Interviewer: The target is the POU-specific domain of human pituitary-specific positive transcription factor 1: MDSPEIRELEKFANEFKVRRIKLGYTQTNVGEALAAVHGSEFSQTTICRFENLQLSFKNACKLKAILSKWLEEAE

The starting minibinder is: SPETVKAIKKIIKILLKEFVKEYKKNRSGETDQDMILRFNKFIMNLFAEEIEDKDELILDAFIDREAKKLLNQ

Predicted complex (target, then binder):
Amino acid sequence: MDSPEIRELEKFANEFKVRRIKLGYTQTNVGEALAAVHGSEFSQTTICRFENLQLSFKNACKLKAILSKWLEEAE
Amino acid sequence: SPETVKAIKKIIKILLKEFVKEYKKNRSGETDQDMILRFNKFIMNLFAEEIEDKDELILDAFIDREAKKLLNQ
Repeated sequence: MDSPEIRELEKFANEFKVRRIKLGYTQTNVGEALAAVHGSEFSQTTICRFENLQLSFKNACKLKAILSKWLEEAE
Repeated sequence: SPETVKAIKKIIKILLKEFVKEYKKNRSGETDQDMILRFNKFIMNLFAEEIEDKDELILDAFIDREAKKLLNQ
């Protein structure tokens, strides 16, 4: 189903990937950084599945909020 | 439930061992990360009705950790 919220997630996921690469961070780097702050349920797989839109909607929204803050602090 | 996640983790250990064994034999240009994601997708589809959103990230990290152990052997 094509909804505005899903389109916003797609846009952010694409933007996050580009900005992550520009900043020189691997998916592993980000996953480990999130695990250190937010708990061991975060991993490289978490970031990869987020970027590929493979997470559930609820978890994708959670990740978007967390990664938005992470990007602000990294830039 | 906690019992459901525990049961799924046990099944993951069994299935992943064979999955990694076959992956090591037939690595048709696939990376370790690609294999882990392929297995993760298989598990999420297999237990789609049993896995809740709160368990998804926990199982993602569990699969990642267990796969890396097996790949290191």

All structures and outcomes here are computed, not measured.

If we introduce Glu56Trp and Asp64Leu, should the binder improve?

Designer: No, expect a large decline. The binder's Glu56, on helix 3, forms a salt bridge with target Arg49 and hydrogen bonds with target Ser56 and Asn59, while its Asp64 bonds to target Thr45. Hydrophobic replacements probably cannot sustain that network, and no reliable pose emerges.

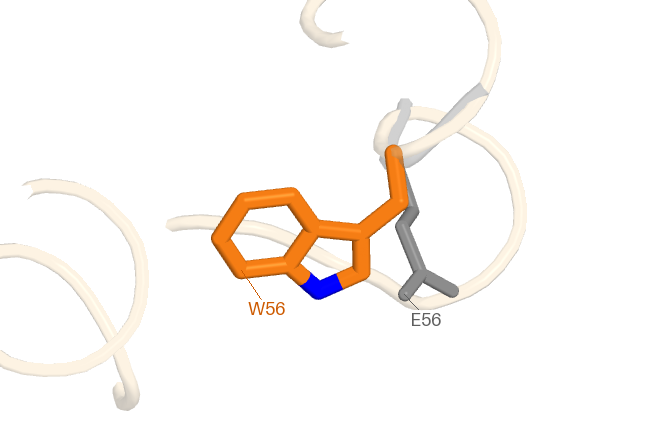
Glu56Trp, with the old binder overlaid on the new pose; close-ups show old side chains gray, new ones orange and any target residues blue. In every panel, a dashed line is a polar contact in that particular model; some don't hold up in repeat predictions, and the text doesn't count them.

Interviewer: Would Asp53Asn with Glu56Tyr outcompete the working design?

Designer: No, it is predicted to lose badly. Binder Asp53 hydrogen-bonds to target Ser56 and lies against target Lys58. Neutralizing both it and Glu56 may weaken attraction to this basic patch, but the variant cannot be placed with confidence.

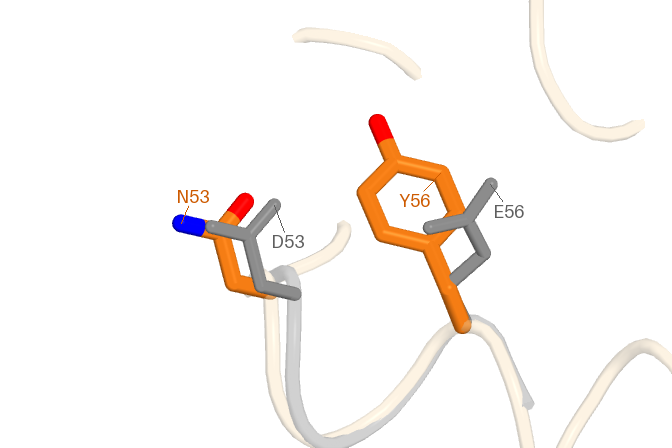
Asp53Asn and Glu56Tyr, with the old binder overlaid on the new pose.

Interviewer: In what direction, if any, would Ser28Gly and Leu57Pro move binding?

Designer: Sharply downward in the prediction, with no dependable pose. Binder Ser28 sits in a loop without steady target contact, whereas Leu57 rests against the target's Glu41, Phe42 and Asn59. Proline lacks a backbone amide hydrogen and may distort helix 3.

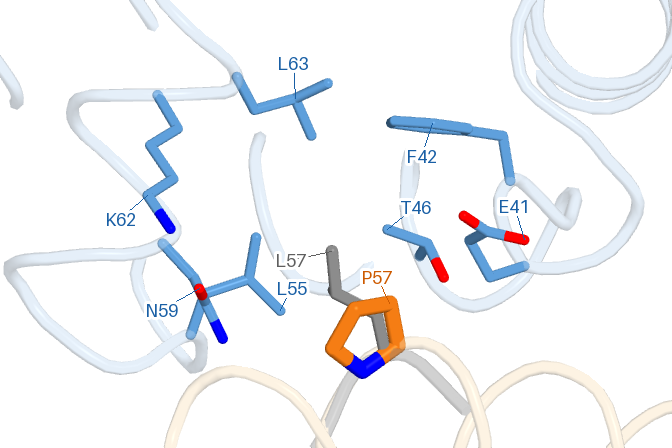
Leu57Pro, with target residues including Glu41, Phe42 and Asn59.

Interviewer: Are Met44Gln and Leu57Asn bad news for binding?

Designer: Yes, the predicted loss is large. Binder Met44, on helix 2, only grazes target Arg49, so the likelier cause is exchanging Leu57's packing surface for a polar amide. The new pose is uncertain, and neither substitution is tested alone.

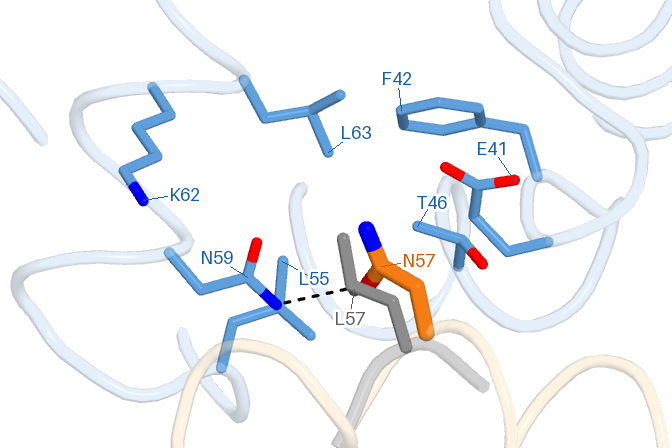
Leu57Asn, with target residues including Glu41, Phe42 and Asn59.

Interviewer: Can I order Asn40Asp with Met44Arg without worrying about losing binding?

Designer: Yes, predicted binding improves greatly, and both enter the working design. Binder Asn40 hydrogen-bonds to target Arg49, whereas Asp40 only brushes it and target Thr45. The new Arg44 lies against Arg49 despite their like charges, and binder Asp53 loses its bond to target Ser56. These contacts do not explain the gain.

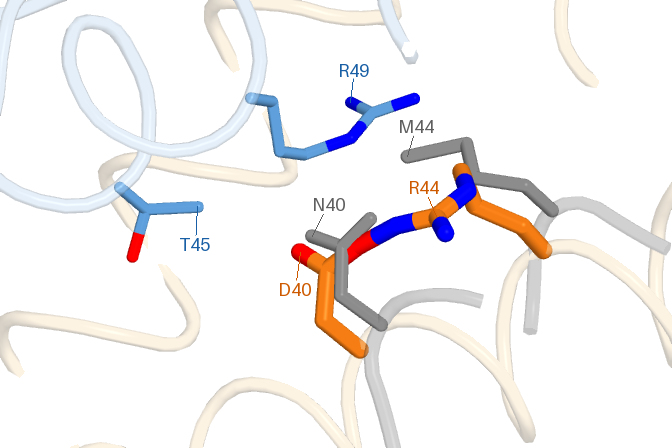
Asn40Asp and Met44Arg, with target Thr45 and Arg49.

Interviewer: If we introduce Gln33Trp and Arg44Phe, should we expect improvement?

Designer: No, expect a steep decline. On binder helix 2, Gln33 touches target Gln44, and Arg44 meets target Arg49. Two rigid aromatics may fit poorly where flexible polar chains sit, though there is no trustworthy pose to confirm that.

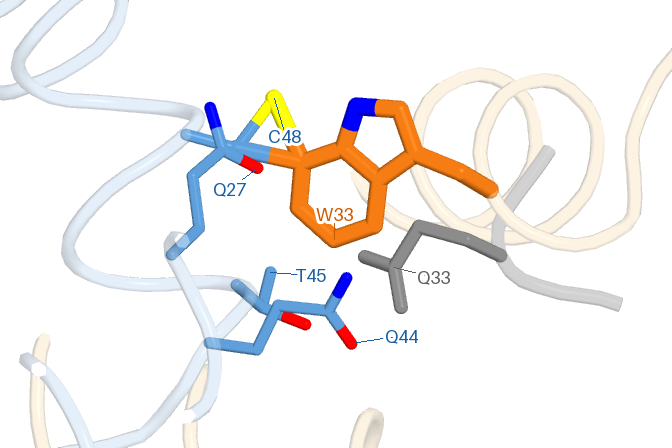
Gln33Trp, with target Gln27, Gln44, Thr45 and Cys48.

Interviewer: Would Asp40Glu with Asp60Glu outcompete the working design?

Designer: No, it is predicted to fall far behind, without a settled pose. Binder Asp60 nestles against target Thr45 and forms a salt bridge with target Arg49, residues that Asp40 just skims. Both substitutions preserve charge, which suggests that side-chain length matters at one or both positions.

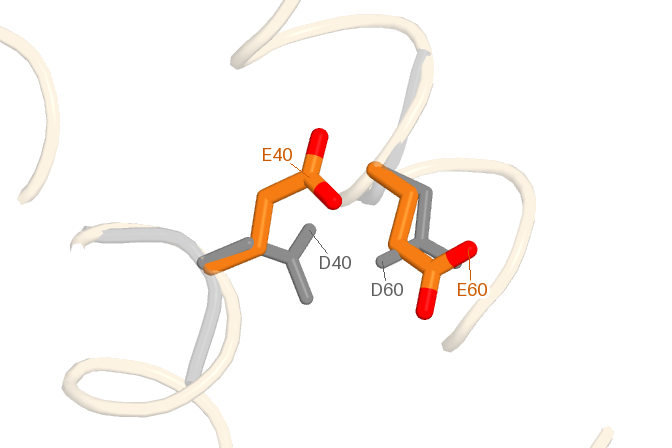
Asp40Glu and Asp60Glu, with the old binder overlaid on the new pose.

Interviewer: Which way, if any, would Glu56Thr and Asp64Tyr move binding?

Designer: Far downward, as modelled. Binder Thr56 keeps a hydrogen bond to the target's Asn59 but loses its Arg49, Leu55 and Ser56. Tyr64 adds target Gln44 to the existing Ser43 contact. Among other shifts, binder Asp40 gains a salt bridge to target Arg49 as binder Arg44 loses its packing there. The additions apparently cannot replace glutamate's reach and charge.

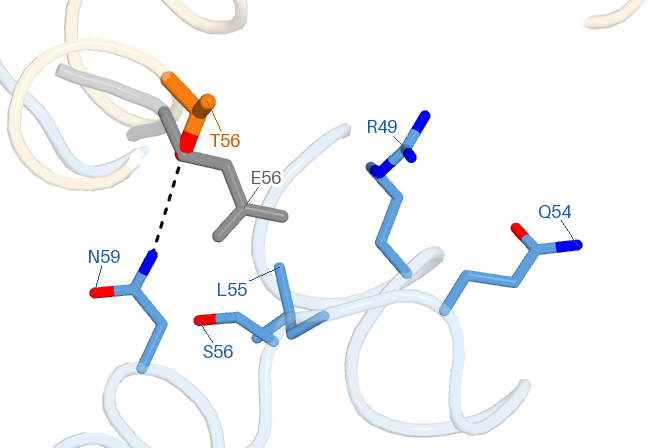
Glu56Thr, with target Arg49, Gln54, Leu55, Ser56 and Asn59.

Interviewer: Are Ile11Val and Asp64Glu bad news?

Designer: No, they are good news for predicted binding, and both are carried forward. Binder Asp64 merely rests against target Ser43, while the longer Glu64 hydrogen-bonds to it and to the side chain and backbone of target Thr45. That probably explains the gain, since binder position 11, on helix 1, has no steady target contact either way, but this step does not separate them.

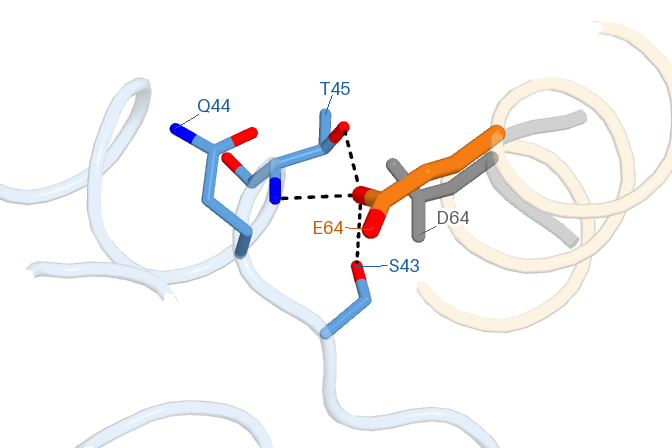
Asp64Glu, with target Ser43, Gln44 and Thr45.

Interviewer: Can I order Asp40Gln with Glu56Leu without risking binding?

Designer: No, predicted binding drops heavily, and the pose becomes unreliable. Binder Asp40 makes only glancing contact, so suspicion falls on Leu56, whose side chain can supply neither Glu56's salt bridge nor its hydrogen bonds.

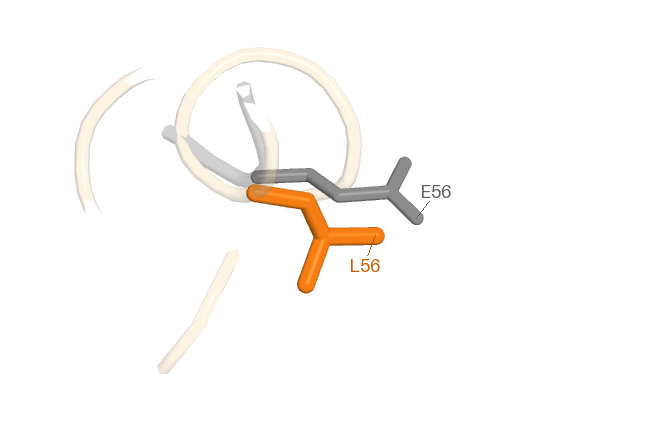
Glu56Leu, with the old binder overlaid on the new pose.

Interviewer: If we pair Glu56Leu with Arg44Asp instead, should the binder improve?

Designer: No, expect another large decline, with no convincing pose. An acid at binder position 44 looks like a natural partner for target Arg49, but it does not rescue a design missing Glu56's network.

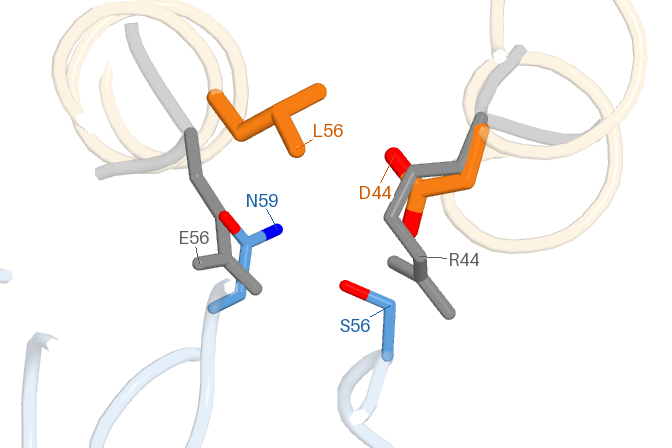
Glu56Leu and Arg44Asp, with target Ser56 and Asn59 and the old binder overlaid on the new pose.

Interviewer: Would Ser28Asn with Gln33Phe outcompete the working design?

Designer: Yes, by a wide predicted margin, and both are kept. Where binder Gln33 meets only target Gln44, Phe33 spreads across the target's Gln44, Thr45 and Cys48. Its ring plausibly covers their nonpolar portions, while binder position 28 still lacks steady contact. The binder's Leu57 also gains packing against target Leu55, and its Glu64 against target Gln44.

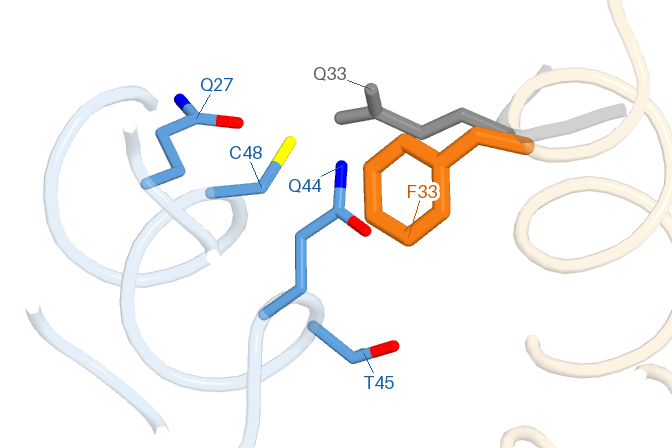
Gln33Phe, with target Gln27, Gln44, Thr45 and Cys48.

Interviewer: In what direction, if any, would Phe33Met and Glu64Ser move binding?

Designer: Steeply downward, by prediction. Binder Met33 reaches the same residues as the ring, but the short Ser64 loses the hydrogen bonds to target Ser43, Gln44 and Thr45. That seems the likelier cause, alongside some lost packing elsewhere. A new bond from binder Lys68 to target Gln44 does not compensate.

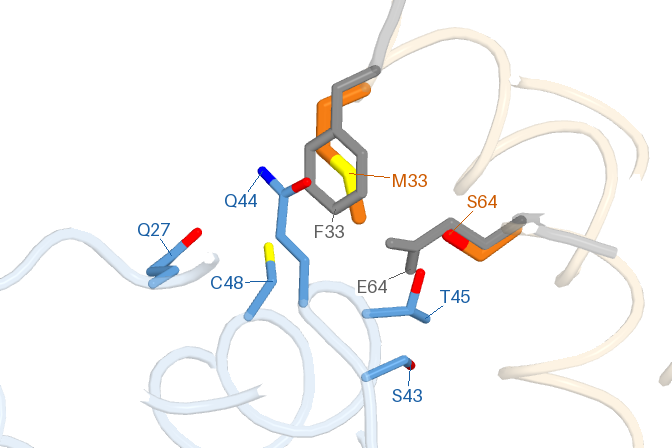
Phe33Met and Glu64Ser, with target Gln27, Ser43, Gln44, Thr45 and Cys48.

Interviewer: Are Phe33Trp and Arg44Met bad news?

Designer: Yes, predicted binding falls, though less severely. Binder Trp33 keeps phenylalanine's partners, while Met44 scarcely reaches target Arg49. The binder's Asp40 and Asp53 gain polar contacts, but its Leu57, Glu64 and Arg65 each lose some packing. The larger ring, the missing arginine or both may shift the fit.

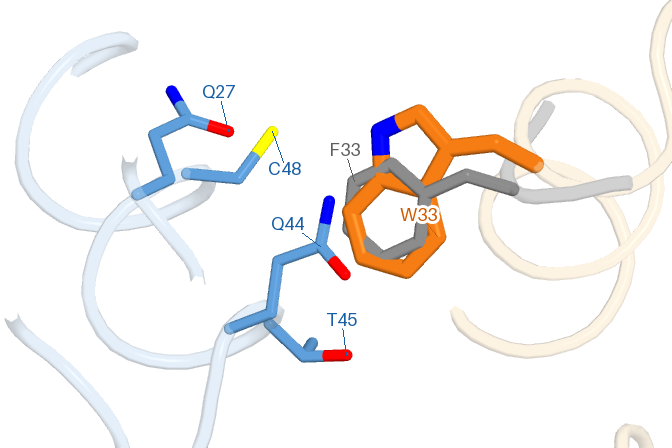
Phe33Trp, with target Gln27, Gln44, Thr45 and Cys48.

Interviewer: Can I order Asn28Ser with Asp40Asn without losing binding?

Designer: Yes, binding is expected to hold about steady, so the working design stays unchanged. Binder position 28 still has no steady contact, and either residue at 40 only brushes target Thr45 and Arg49. Unless these reversions cancel each other, they suggest that Phe33 and Arg44 drive the gains in their respective steps.

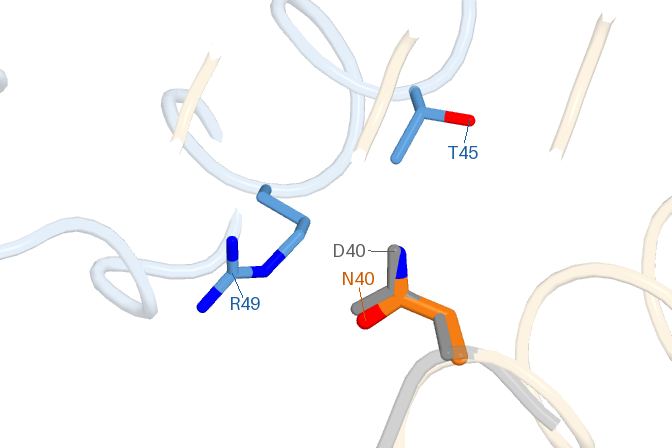
Asp40Asn, with target Thr45 and Arg49.

Interviewer: If we introduce Ile36Tyr and Arg44Asp, should we expect improvement?

Designer: No, expect a large decline. Binder Ile36, on helix 2, grazes target Thr45, where tyrosine might crowd, and the short Asp44 may forfeit arginine's packing against target Arg49. With the pose uncertain, both explanations are tentative.

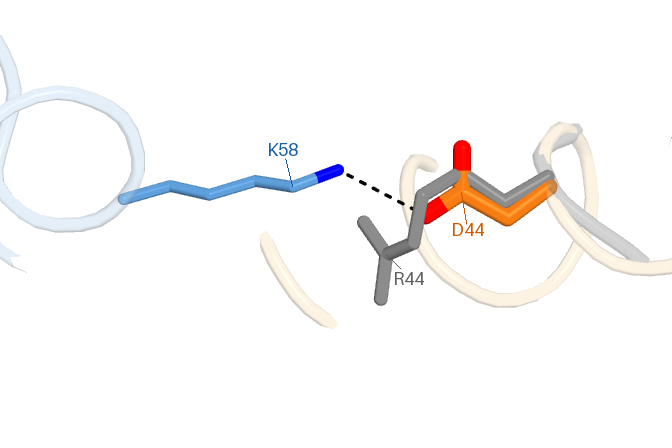
Arg44Asp, with target Lys58 and the old binder overlaid on the new pose.

Interviewer: Which design comes out best overall?

Designer: The one carrying Ile11Val, Ser28Asn, Gln33Phe, Asn40Asp, Met44Arg and Asp64Glu. It has a confidently modelled interface and is predicted to bind far better than the start: SPETVKAIKKVIKILLKEFVKEYKKNRNGETDFDMILRFDKFIRNLFAEEIEDKDELILDAFIEREAKKLLNQ

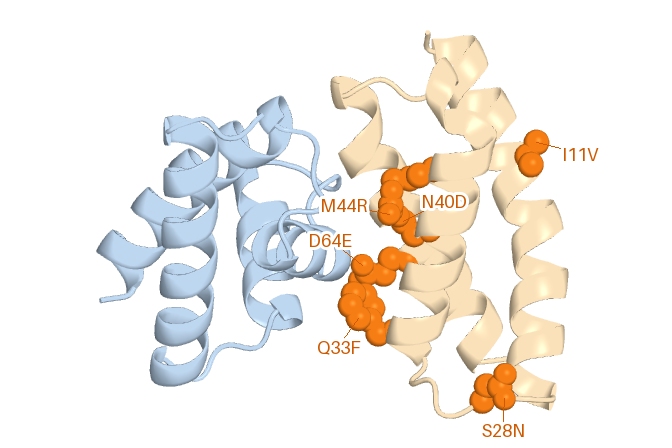
The final complex, with the target pale blue, the binder pale orange and side chains that differ from the start as orange spheres.

Interviewer: What does this target want from a binder?

Designer: The predictions favor an acidic face on binder helix 3. Glu56 and Asp60 pair with target Arg49, Glu56 also bonds to target Ser56 and Asn59, and Glu64 has the length to bond along target Ser43 to Thr45. Among these acids, Leu57 supplies hydrophobic packing against the target's Glu41, Leu55 and Asn59.

On binder helix 2, they favor Phe33 lying over target Gln44, Thr45 and Cys48, and Arg44 beside target Arg49 despite the like charge. Binder positions 28 and 40 appear to tolerate their starting residues too.

They argue against replacing Glu56, putting proline or asparagine at 57, using serine or a hydrophobic residue at 64, placing aspartate at 44, or lengthening the acids at 40 and 60 together. Every step changes two residues, so each single-position preference remains an inference.